# Designing an antibody Fv against RNA-free ribonuclease P

The target is RNA-free ribonuclease P from Hyperthermus butylicus: MAEARLQRLLRVYVLDTSALTDTRLRSLLGSGSLDEAVRRFAELIASVRIAYGVEVYMPPTVYEEARRFLLSNGVTVQSFEALAAWITIKPPTRHEIRIPASIVRDYVEEVRARLARGLRVAEEHVRRAFEAGGLYAAETASREARREKLGAIIRGLRERYREATRHGMLDSVEDLDAVLLALEVRGVLVSNDEGVRRFAEALGVISIDPPKFISVLQGLLRHSKTGGVAREEAHSTS

The starting Fv, with heavy (H:) and light (L:) chains each numbered sequentially, is: VH: EVQLLESGGGLVQPGGSLRLSCAASGFTFSDYAMSWVRQAPGKGLEWVSAISGSGGYTYYADSVKGRFTISRDNSKNTLYLQMNSLRAEDTAVYYCARHSEGVRDYYFDYWGQGTLVTVSS VL: NFMLTQPHSVSESPGKTVTISCTRSSGEIASDYVQWYQQRPGSSPTTVIYEDDQRPSGVPDRFSGSIDSSSNSASLTISGLKTEDEADYYCQSYDYDNYVVFGGGTKLTVL

Modelled complex:
């Protein structure tokens, strides 16, 4: 396989929100602030677009989520718009995308398994509340002490329930849109979310994490500096 | 009348590879998640890997991750385990096991007879 | 991942009752269902308890399972011991990432 043809096959990427919110982004881009990291990310994407025609996509739902996060965390509108100028915002064509029924069946079984675990967590915390509130002991404890104990049990229930039912699972429409767009455009999904990546890979979508994505783009630019060319047939010295 | 029949075990040197097969019959294979479970001679059961009914979701024990690959061919009703970079501690009887369905999703309701893998110099 | 710890061996006379424990090292025993498997010498495992305390069809009612949240353990109880109960017994559970965990196994000897 010719190097230029391989580089063309690595031309399309789809970002989910985690690609822009990954805490490692600042250090990987050598930046002291998130705003500076966003500007450097924009420069990186622009450079590979210009040198190799690398396309970066994002669904509108992911775009809006990422925008809210970044602006709320000190990124200026100017820096965000500089990044967005190099990203193609495109909704997946949901009504034309087909998913094998067996993949949907597997997803349903995963949901059922996680709901069963959530029920077990709930039952355990009901048992804890009953024991802590035992008719006799509850009558002797102060009202404040009983309220604090109940609050701690409820907080524990919420945390354990979330872990049991949602950890490592595709559970948002924004994440689904990123996967669907990657499937549609035959792009590589960029995400650090294990549930999102697992679902994408079940559909045959290649996925990488944000550190690997940055490494790949930086590697392309190093190749460009050593005399690479922008198109397949131009891999010669022309 | 559920039947699971493992094959492909044998003697192999450290660093070598083997591919195990499990032929399934008596049920709709693609509706069931499957696991490989191993048992070293004289030792207990150790879970190795699992795969969803479609084959789209795979799971691995830390001890085999990166070296073993579980797969299935639903058109042939066959479960596979590709074992690479074999080590002496991989020596075991390897069982094919079916996951229960419904509210019983997490127990192994049927097991094969097992196939012996020996990794020795 | 967590570990499930079982006694290495237990023994008891025919007609008596034995209890095999299965203690979870981290996380809560009640968070995930516990299964129990019986393995006779030279045979594949078979299920004797699933979902903490349920028996598959064909398993005698002298086999029972239970959960104790205060000791963070599960138990298999076999009453009216018979010589054919002599086997290895394994508990099994799941973590929230769908990893399957087996206990180390208990050899039951019926004297």

Every structure and outcome here is a model's prediction, not an experimental measurement.

## Trial 1: L:S31D, L:D32N and L:Y99L

Problem: The starting design has no reliable pose, so these residues have no known target partners. What do L:S31D, L:D32N and L:Y99L do to predicted affinity?

Solution: They leave it just as poor. No convincing pose emerges, and the starting design stays.

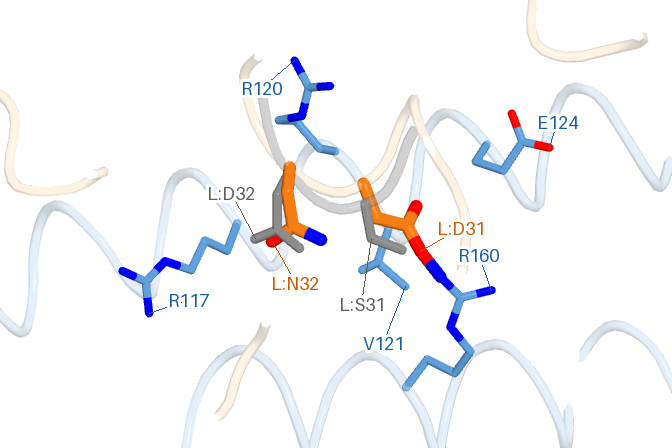
L:S31D and L:D32N, with old side chains gray, new ones orange, and target R117, R120, V121, E124 and R160 blue. Throughout, dashed lines are the polar contacts of just the one model drawn; some don't hold up in repeat predictions, and the text doesn't count them.

## Trial 2: L:D52Q and L:D97Y

Problem: L:D52Q and L:D97Y remove acids from CDR-L2 and CDR-L3, neither with assignable contacts. Keep, cut, or indifferent?

Solution: Indifferent; predicted binding stays poor. The pose remains uncertain, and both are dropped.

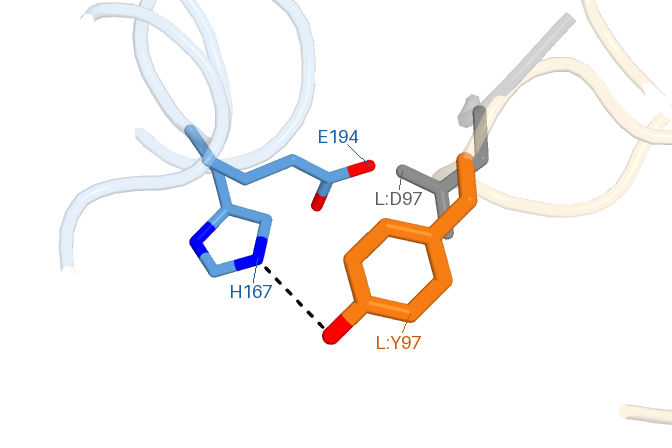
L:D97Y with target H167 and E194.

## Trial 3: H:S52K

Problem: H:S52 sits in CDR-H2, its partners likewise unknown. What happens to affinity with H:S52K?

Solution: Predicted affinity rises sharply, making this the best design so far. A credible pose appears, with H:K52 packing against target D106 and E110 and forming a salt bridge to E110 (target residues carry no prefix). Lysine probably anchors the Fv by reaching an acidic patch that short, neutral serine cannot complement.

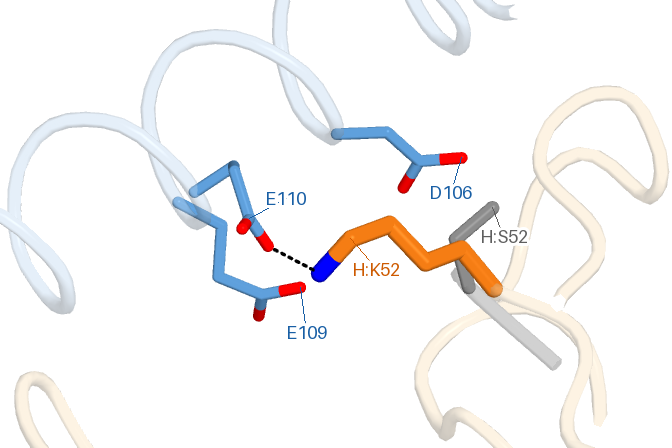
H:S52K with target D106, E109 and E110.

## Trial 4: H:V103I and L:S31D

Problem: H:V103 in CDR-H3 grazes A113, and L:S31 in CDR-L1 hydrogen-bonds to R160. Will the H:V103I, L:S31D variant bind worse?

Solution: No, about equally in the prediction, and neither is kept. The isoleucine rests against R112 and A116, while the aspartate meets V121 and pairs with R160. Losses elsewhere, including H:R104 against A116, may cancel these gains.

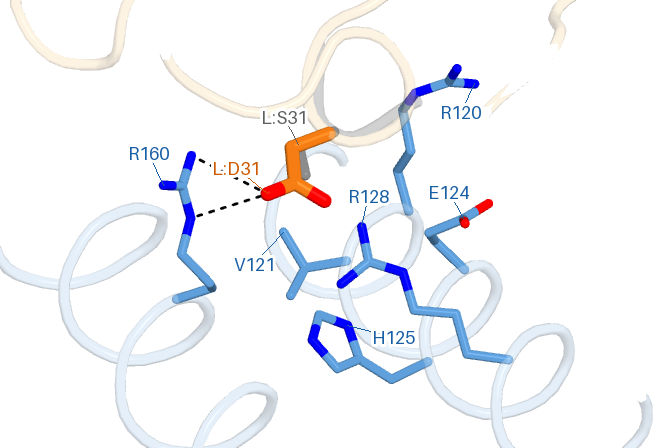
L:S31D with target R120, V121, E124, H125, R128 and R160.

## Trial 5: H:G56K

Problem: H:G56 in CDR-H2 brushes I103, E201 and A202. Does H:G56K gain or lose affinity?

Solution: Neither; computed affinity is conserved, and glycine stays. Lysine lies against I103 and A202 but forms no salt bridge, perhaps explaining why its charge adds little.

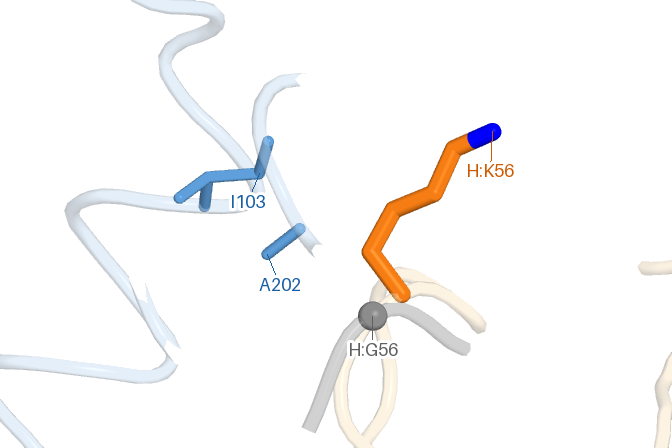
H:G56K with target I103 and A202.

## Trial 6: L:S31D

Problem: L:S31D alone replaces the serine that hydrogen-bonds to R160. Does it push affinity up or down?

Solution: Neither direction, the model suggests, so it is set aside. Aspartate gains a salt bridge to R160 and a backbone hydrogen bond to R120, but repulsion from nearby E124 may offset them.

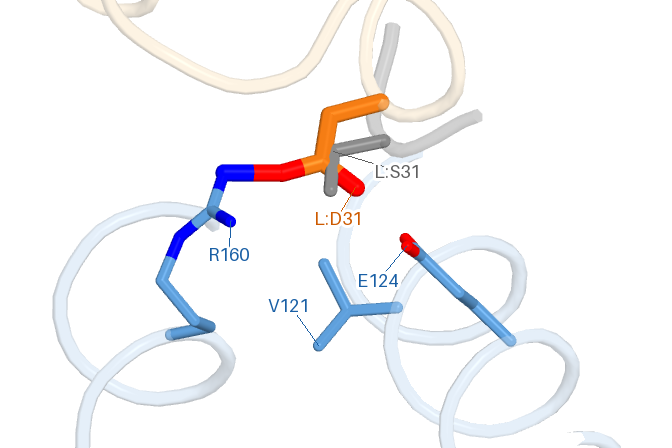
L:S31D with target V121, E124 and R160.

## Trial 7: L:S31D, L:D53N and L:N98D

Problem: L:S31 hydrogen-bonds to R160, L:D53 in CDR-L2 has no lasting contact, and L:N98 in CDR-L3 hydrogen-bonds to E110 and R117. What do L:S31D, L:D53N and L:N98D do to affinity?

Solution: They lower predicted affinity and are discarded. L:D31 again pairs with R160, and L:N53 stays unengaged. L:D98 forms a salt bridge to R198 but sits near acidic E194. Position L:98 is the likeliest cause, though not isolated: an amide can bond to both an acid and a base, whereas a carboxylate repels the acid.

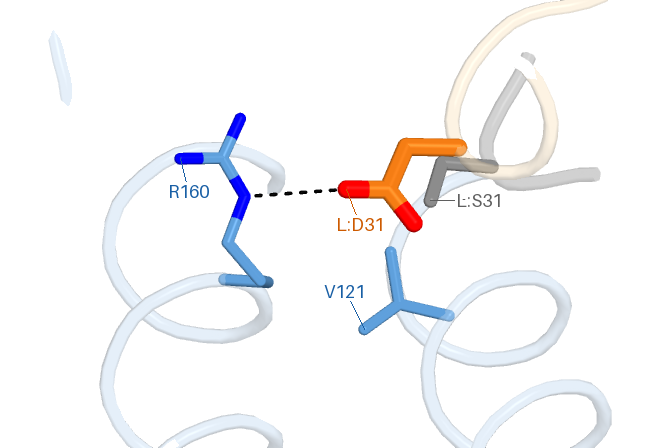
L:S31D with target V121 and R160.

## Trial 8: H:T58K and L:S31D

Problem: H:T58 in CDR-H2 skims R198, and L:S31 hydrogen-bonds to R160. Your call on H:T58K with L:S31D: keep, cut, or indifferent?

Solution: Keep both; predicted binding improves. L:D31 contacts V121 and pairs with R160, and H:Y59 gains a hydrogen bond to E110. Since L:S31D alone is neutral, the lysine seems to matter, independently or in combination. It still only skims R198, so its own contacts do not explain the gain.

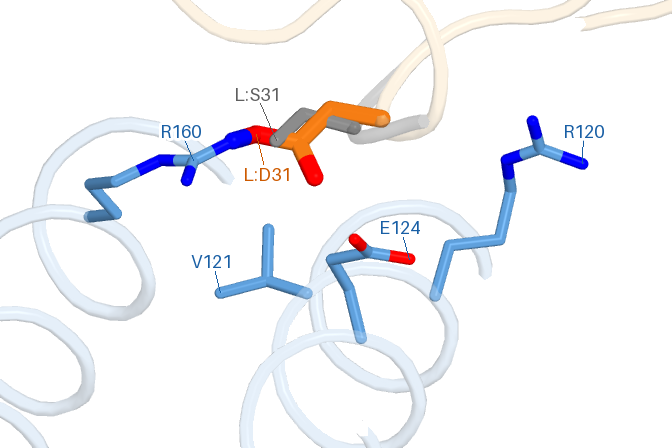
L:S31D with target R120, V121, E124 and R160.

## Trial 9: H:Y57F

Problem: H:Y57 in CDR-H2 nestles among D106, Y107, R198, F199 and A202. What happens to affinity when H:Y57F removes its hydroxyl?

Solution: Modelled affinity rises, and the substitution is carried forward. The ring keeps those neighbors and adds I103. This partly hydrophobic site probably prefers a ring with no hydroxyl to bury.

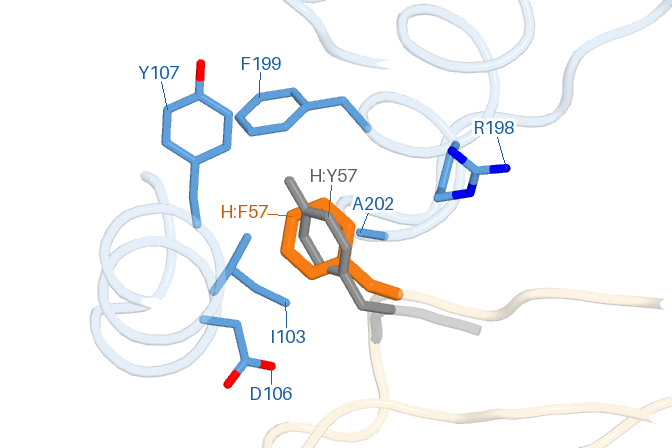
H:Y57F with target I103, D106, Y107, R198, F199 and A202.

## Trial 10: L:E28D and L:D32N

Problem: In CDR-L1, L:E28 hardly reaches R128, while L:D32 forms a salt bridge with R160. Will the L:E28D, L:D32N variant bind worse?

Solution: No, slightly better by prediction, and both are kept. L:D28 pairs with R128, while L:N32 gives up its bridge and merely grazes R120. The loop's negative charge may now be better placed, though neither substitution can be credited alone.

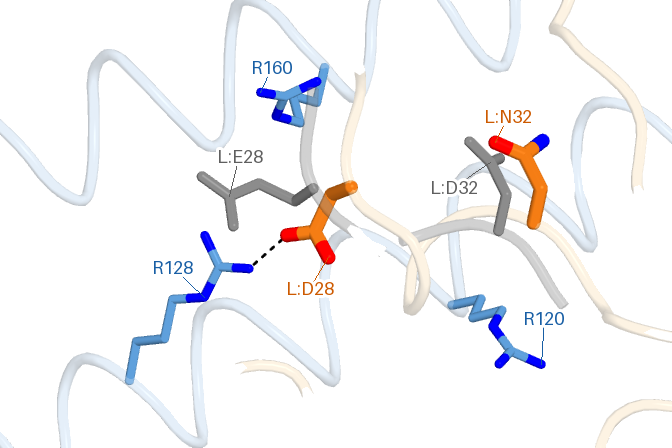
L:E28D and L:D32N with target R120, R128 and R160.

## Trial 11: L:D97S, L:Y99L and L:V100W

Problem: In CDR-L3, L:D97 lies against H167 and hydrogen-bonds to it, while L:Y99 and L:V100 lack stable target contacts. Does combining L:D97S, L:Y99L and L:V100W gain or lose affinity?

Solution: Neither; expected affinity is conserved, and none is kept. Serine only brushes H167, and L:D31 loses its bridge to R160. Leucine and tryptophan find no steady partner, which may explain their lack of benefit.

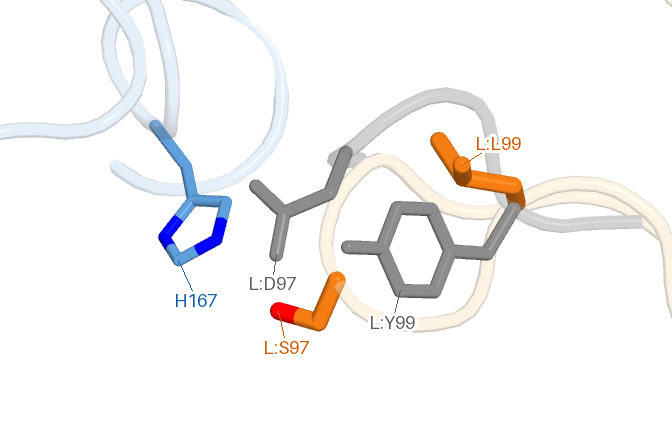
L:D97S and L:Y99L with target H167, the old binder overlaid on the new pose.

## Trial 12: L:D97S and L:Y99L

Problem: L:D97S and L:Y99L replace the same H167 partner and unengaged tyrosine, leaving L:V100 alone. Does affinity go up or down?

Solution: Neither, by prediction, and the best design so far stands. Serine preserves the hydrogen bond to H167, suggesting that it needs no charge, and leucine remains out of steady contact.

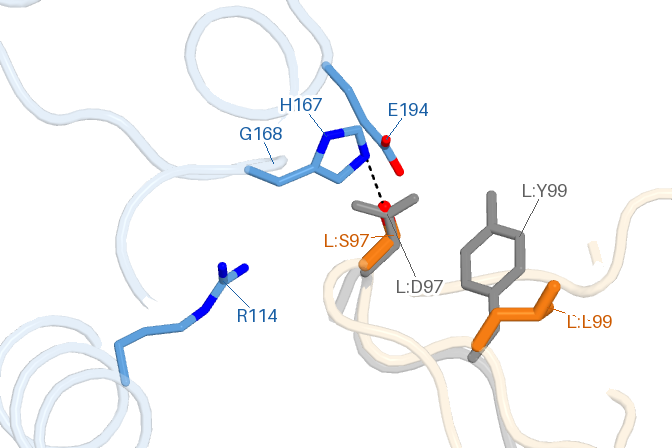
L:D97S and L:Y99L with target R114, H167, G168 and E194.

## Trial 13: L:D53N and L:D97S

Problem: L:D53 has no regular target partner, and L:D97 bonds to H167. What do L:D53N and L:D97S do to affinity?

Solution: They leave predicted affinity about unchanged and are dropped. Serine again bonds to H167, and L:N53 stays unengaged. H:R104 gains a salt bridge to E109 without evident benefit.

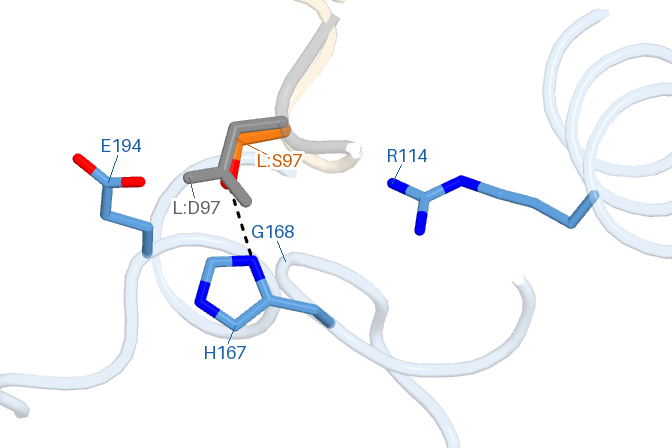
L:D97S with target R114, H167, G168 and E194.

## Trial 14: L:G27K

Problem: L:G27 in CDR-L1 makes glancing contact with R160. Is L:G27K a keep, a cut, or indifferent?

Solution: Indifferent; computed binding is flat, so glycine remains. Lysine forms a salt bridge with E163 but also lies against positive R160, and attraction and repulsion plausibly cancel.

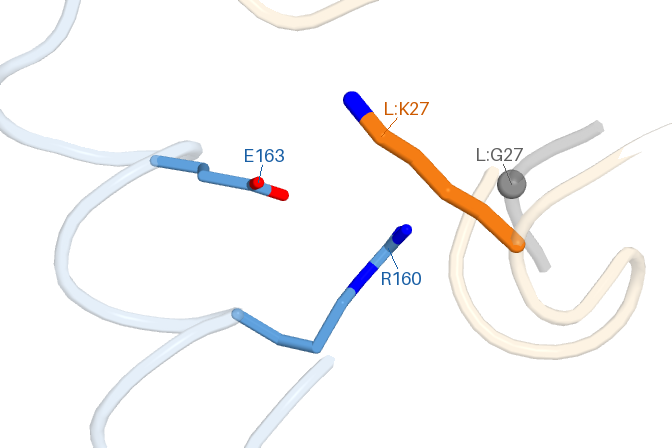
L:G27K with target R160 and E163.

## Trial 15: H:D105Q, L:Y94Q and L:D97T

Problem: H:D105 in CDR-H3 forms a salt bridge with R117, L:Y94 in CDR-L3 leans on that arginine, and L:D97 bonds to H167. What happens to affinity with H:D105Q, L:Y94Q and L:D97T?

Solution: Predicted affinity rises slightly, and all three are kept. H:Q105 packs against R117, L:Q94 just reaches it, and L:T97 brushes R114, H167 and G168. These lighter contacts hardly explain the gain. It may be indirect, as L:D28 now pairs with R160 and L:Y96 adds a backbone hydrogen bond to R117.

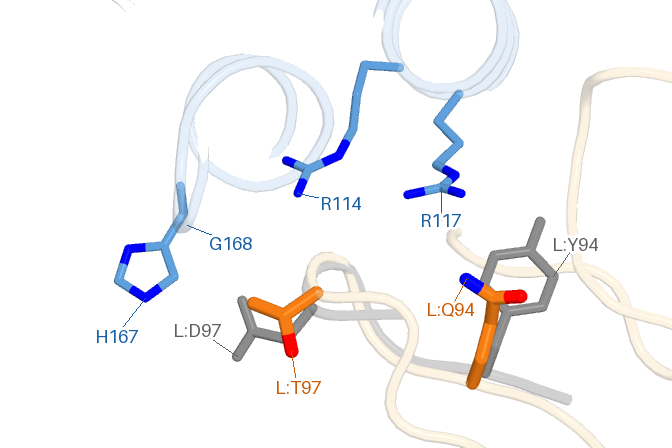
L:D97T and L:Y94Q with target R114, R117, H167 and G168.

## Trial 16: L:Y33K and L:Q94E

Problem: L:Y33 in CDR-L1 rests on R120, and L:Q94 grazes R117. Will the L:Y33K, L:Q94E variant bind worse?

Solution: Yes, slightly worse in the model, so neither is kept. L:E94 gains a salt bridge to R117, but L:K33 puts positive charge against R120. Trading an aromatic contact for repulsion may outweigh the bridge, though the two effects are not separated.

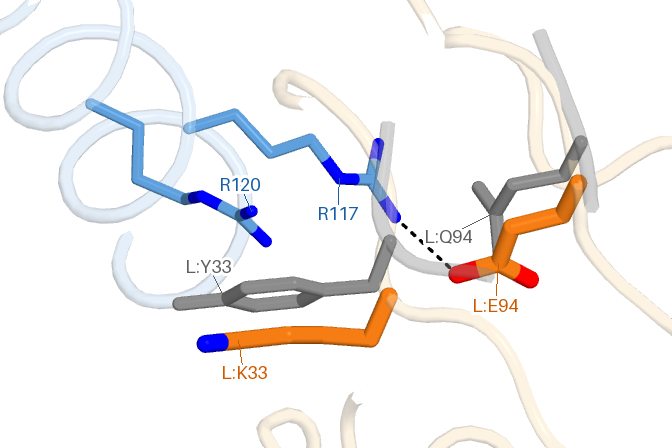
L:Y33K and L:Q94E with target R117 and R120.

## Trial 17: H:S54K, H:V103S and L:D31W

Problem: H:S54 in CDR-H2 fits against S102 and I103 and hydrogen-bonds to D106. H:V103 contacts R112, and L:D31 pairs with R160. Does combining H:S54K, H:V103S and L:D31W gain or lose affinity?

Solution: It loses predicted affinity and is discarded. H:K54 keeps the backbone hydrogen bond to D106 but loses the side-chain one and approaches positive R105. H:S103 still meets R112, and L:W31 lies on R160 without a salt bridge. Either lost polar contact, or the repulsion, could be responsible.

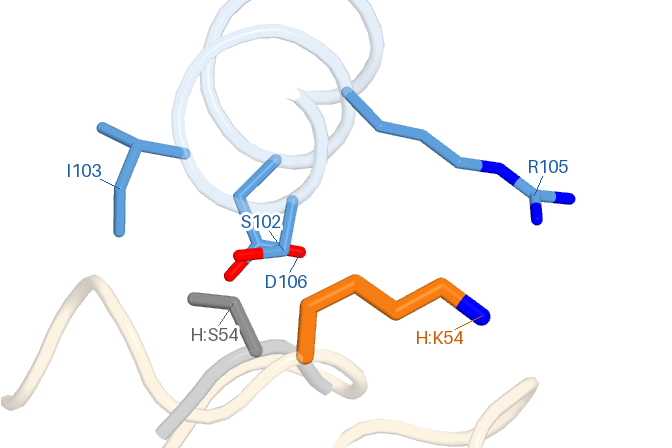
H:S54K with target S102, I103, R105 and D106.

## The final design and what the target wants

The best design overall comes from trial 15 and is predicted to bind far better than the start. It carries H:S52K, H:Y57F, H:T58K, H:D105Q, L:E28D, L:S31D, L:D32N, L:Y94Q and L:D97T.

Its sequence is: VH: EVQLLESGGGLVQPGGSLRLSCAASGFTFSDYAMSWVRQAPGKGLEWVSAIKGSGGFKYYADSVKGRFTISRDNSKNTLYLQMNSLRAEDTAVYYCARHSEGVRQYYFDYWGQGTLVTVSS VL: NFMLTQPHSVSESPGKTVTISCTRSSGDIADNYVQWYQQRPGSSPTTVIYEDDQRPSGVPDRFSGSIDSSSNSASLTISGLKTEDEADYYCQSQDYTNYVVFGGGTKLTVL

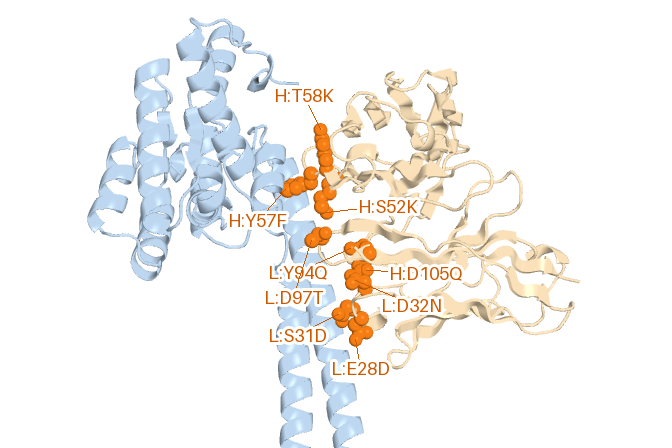
The final complex, with the target pale blue, the binder pale orange, and side chains that differ from the start as orange spheres.

The predictions favor, above all, a lysine at H:52 reaching the acidic patch of D106 and E110. Nearby, they favor phenylalanine at H:57 among I103, F199 and A202, and lysine at H:58, at least alongside L:D31. A small hydrogen-bonding residue appears to suit H:54.

The light chain faces a more basic surface. Here the favored design places aspartates at L:28 and L:31 toward R128 and R160, with aromatic L:Y33 and acidic L:D52 on R120. Around R117 it uses the neutral amides H:Q105 and L:N98, plus backbone hydrogen bonds from H:R104 and L:Y96. These preferences are less certain, since they rest largely on combined substitutions and modelled contacts.

The predictions argue against positive charge beside R105 or R120 and against an acid at L:98, and they show little to gain at L:53, L:99 or L:100. Because acids and bases lie close together on this target, a new salt bridge is not expected to help much if it also brings like charges together.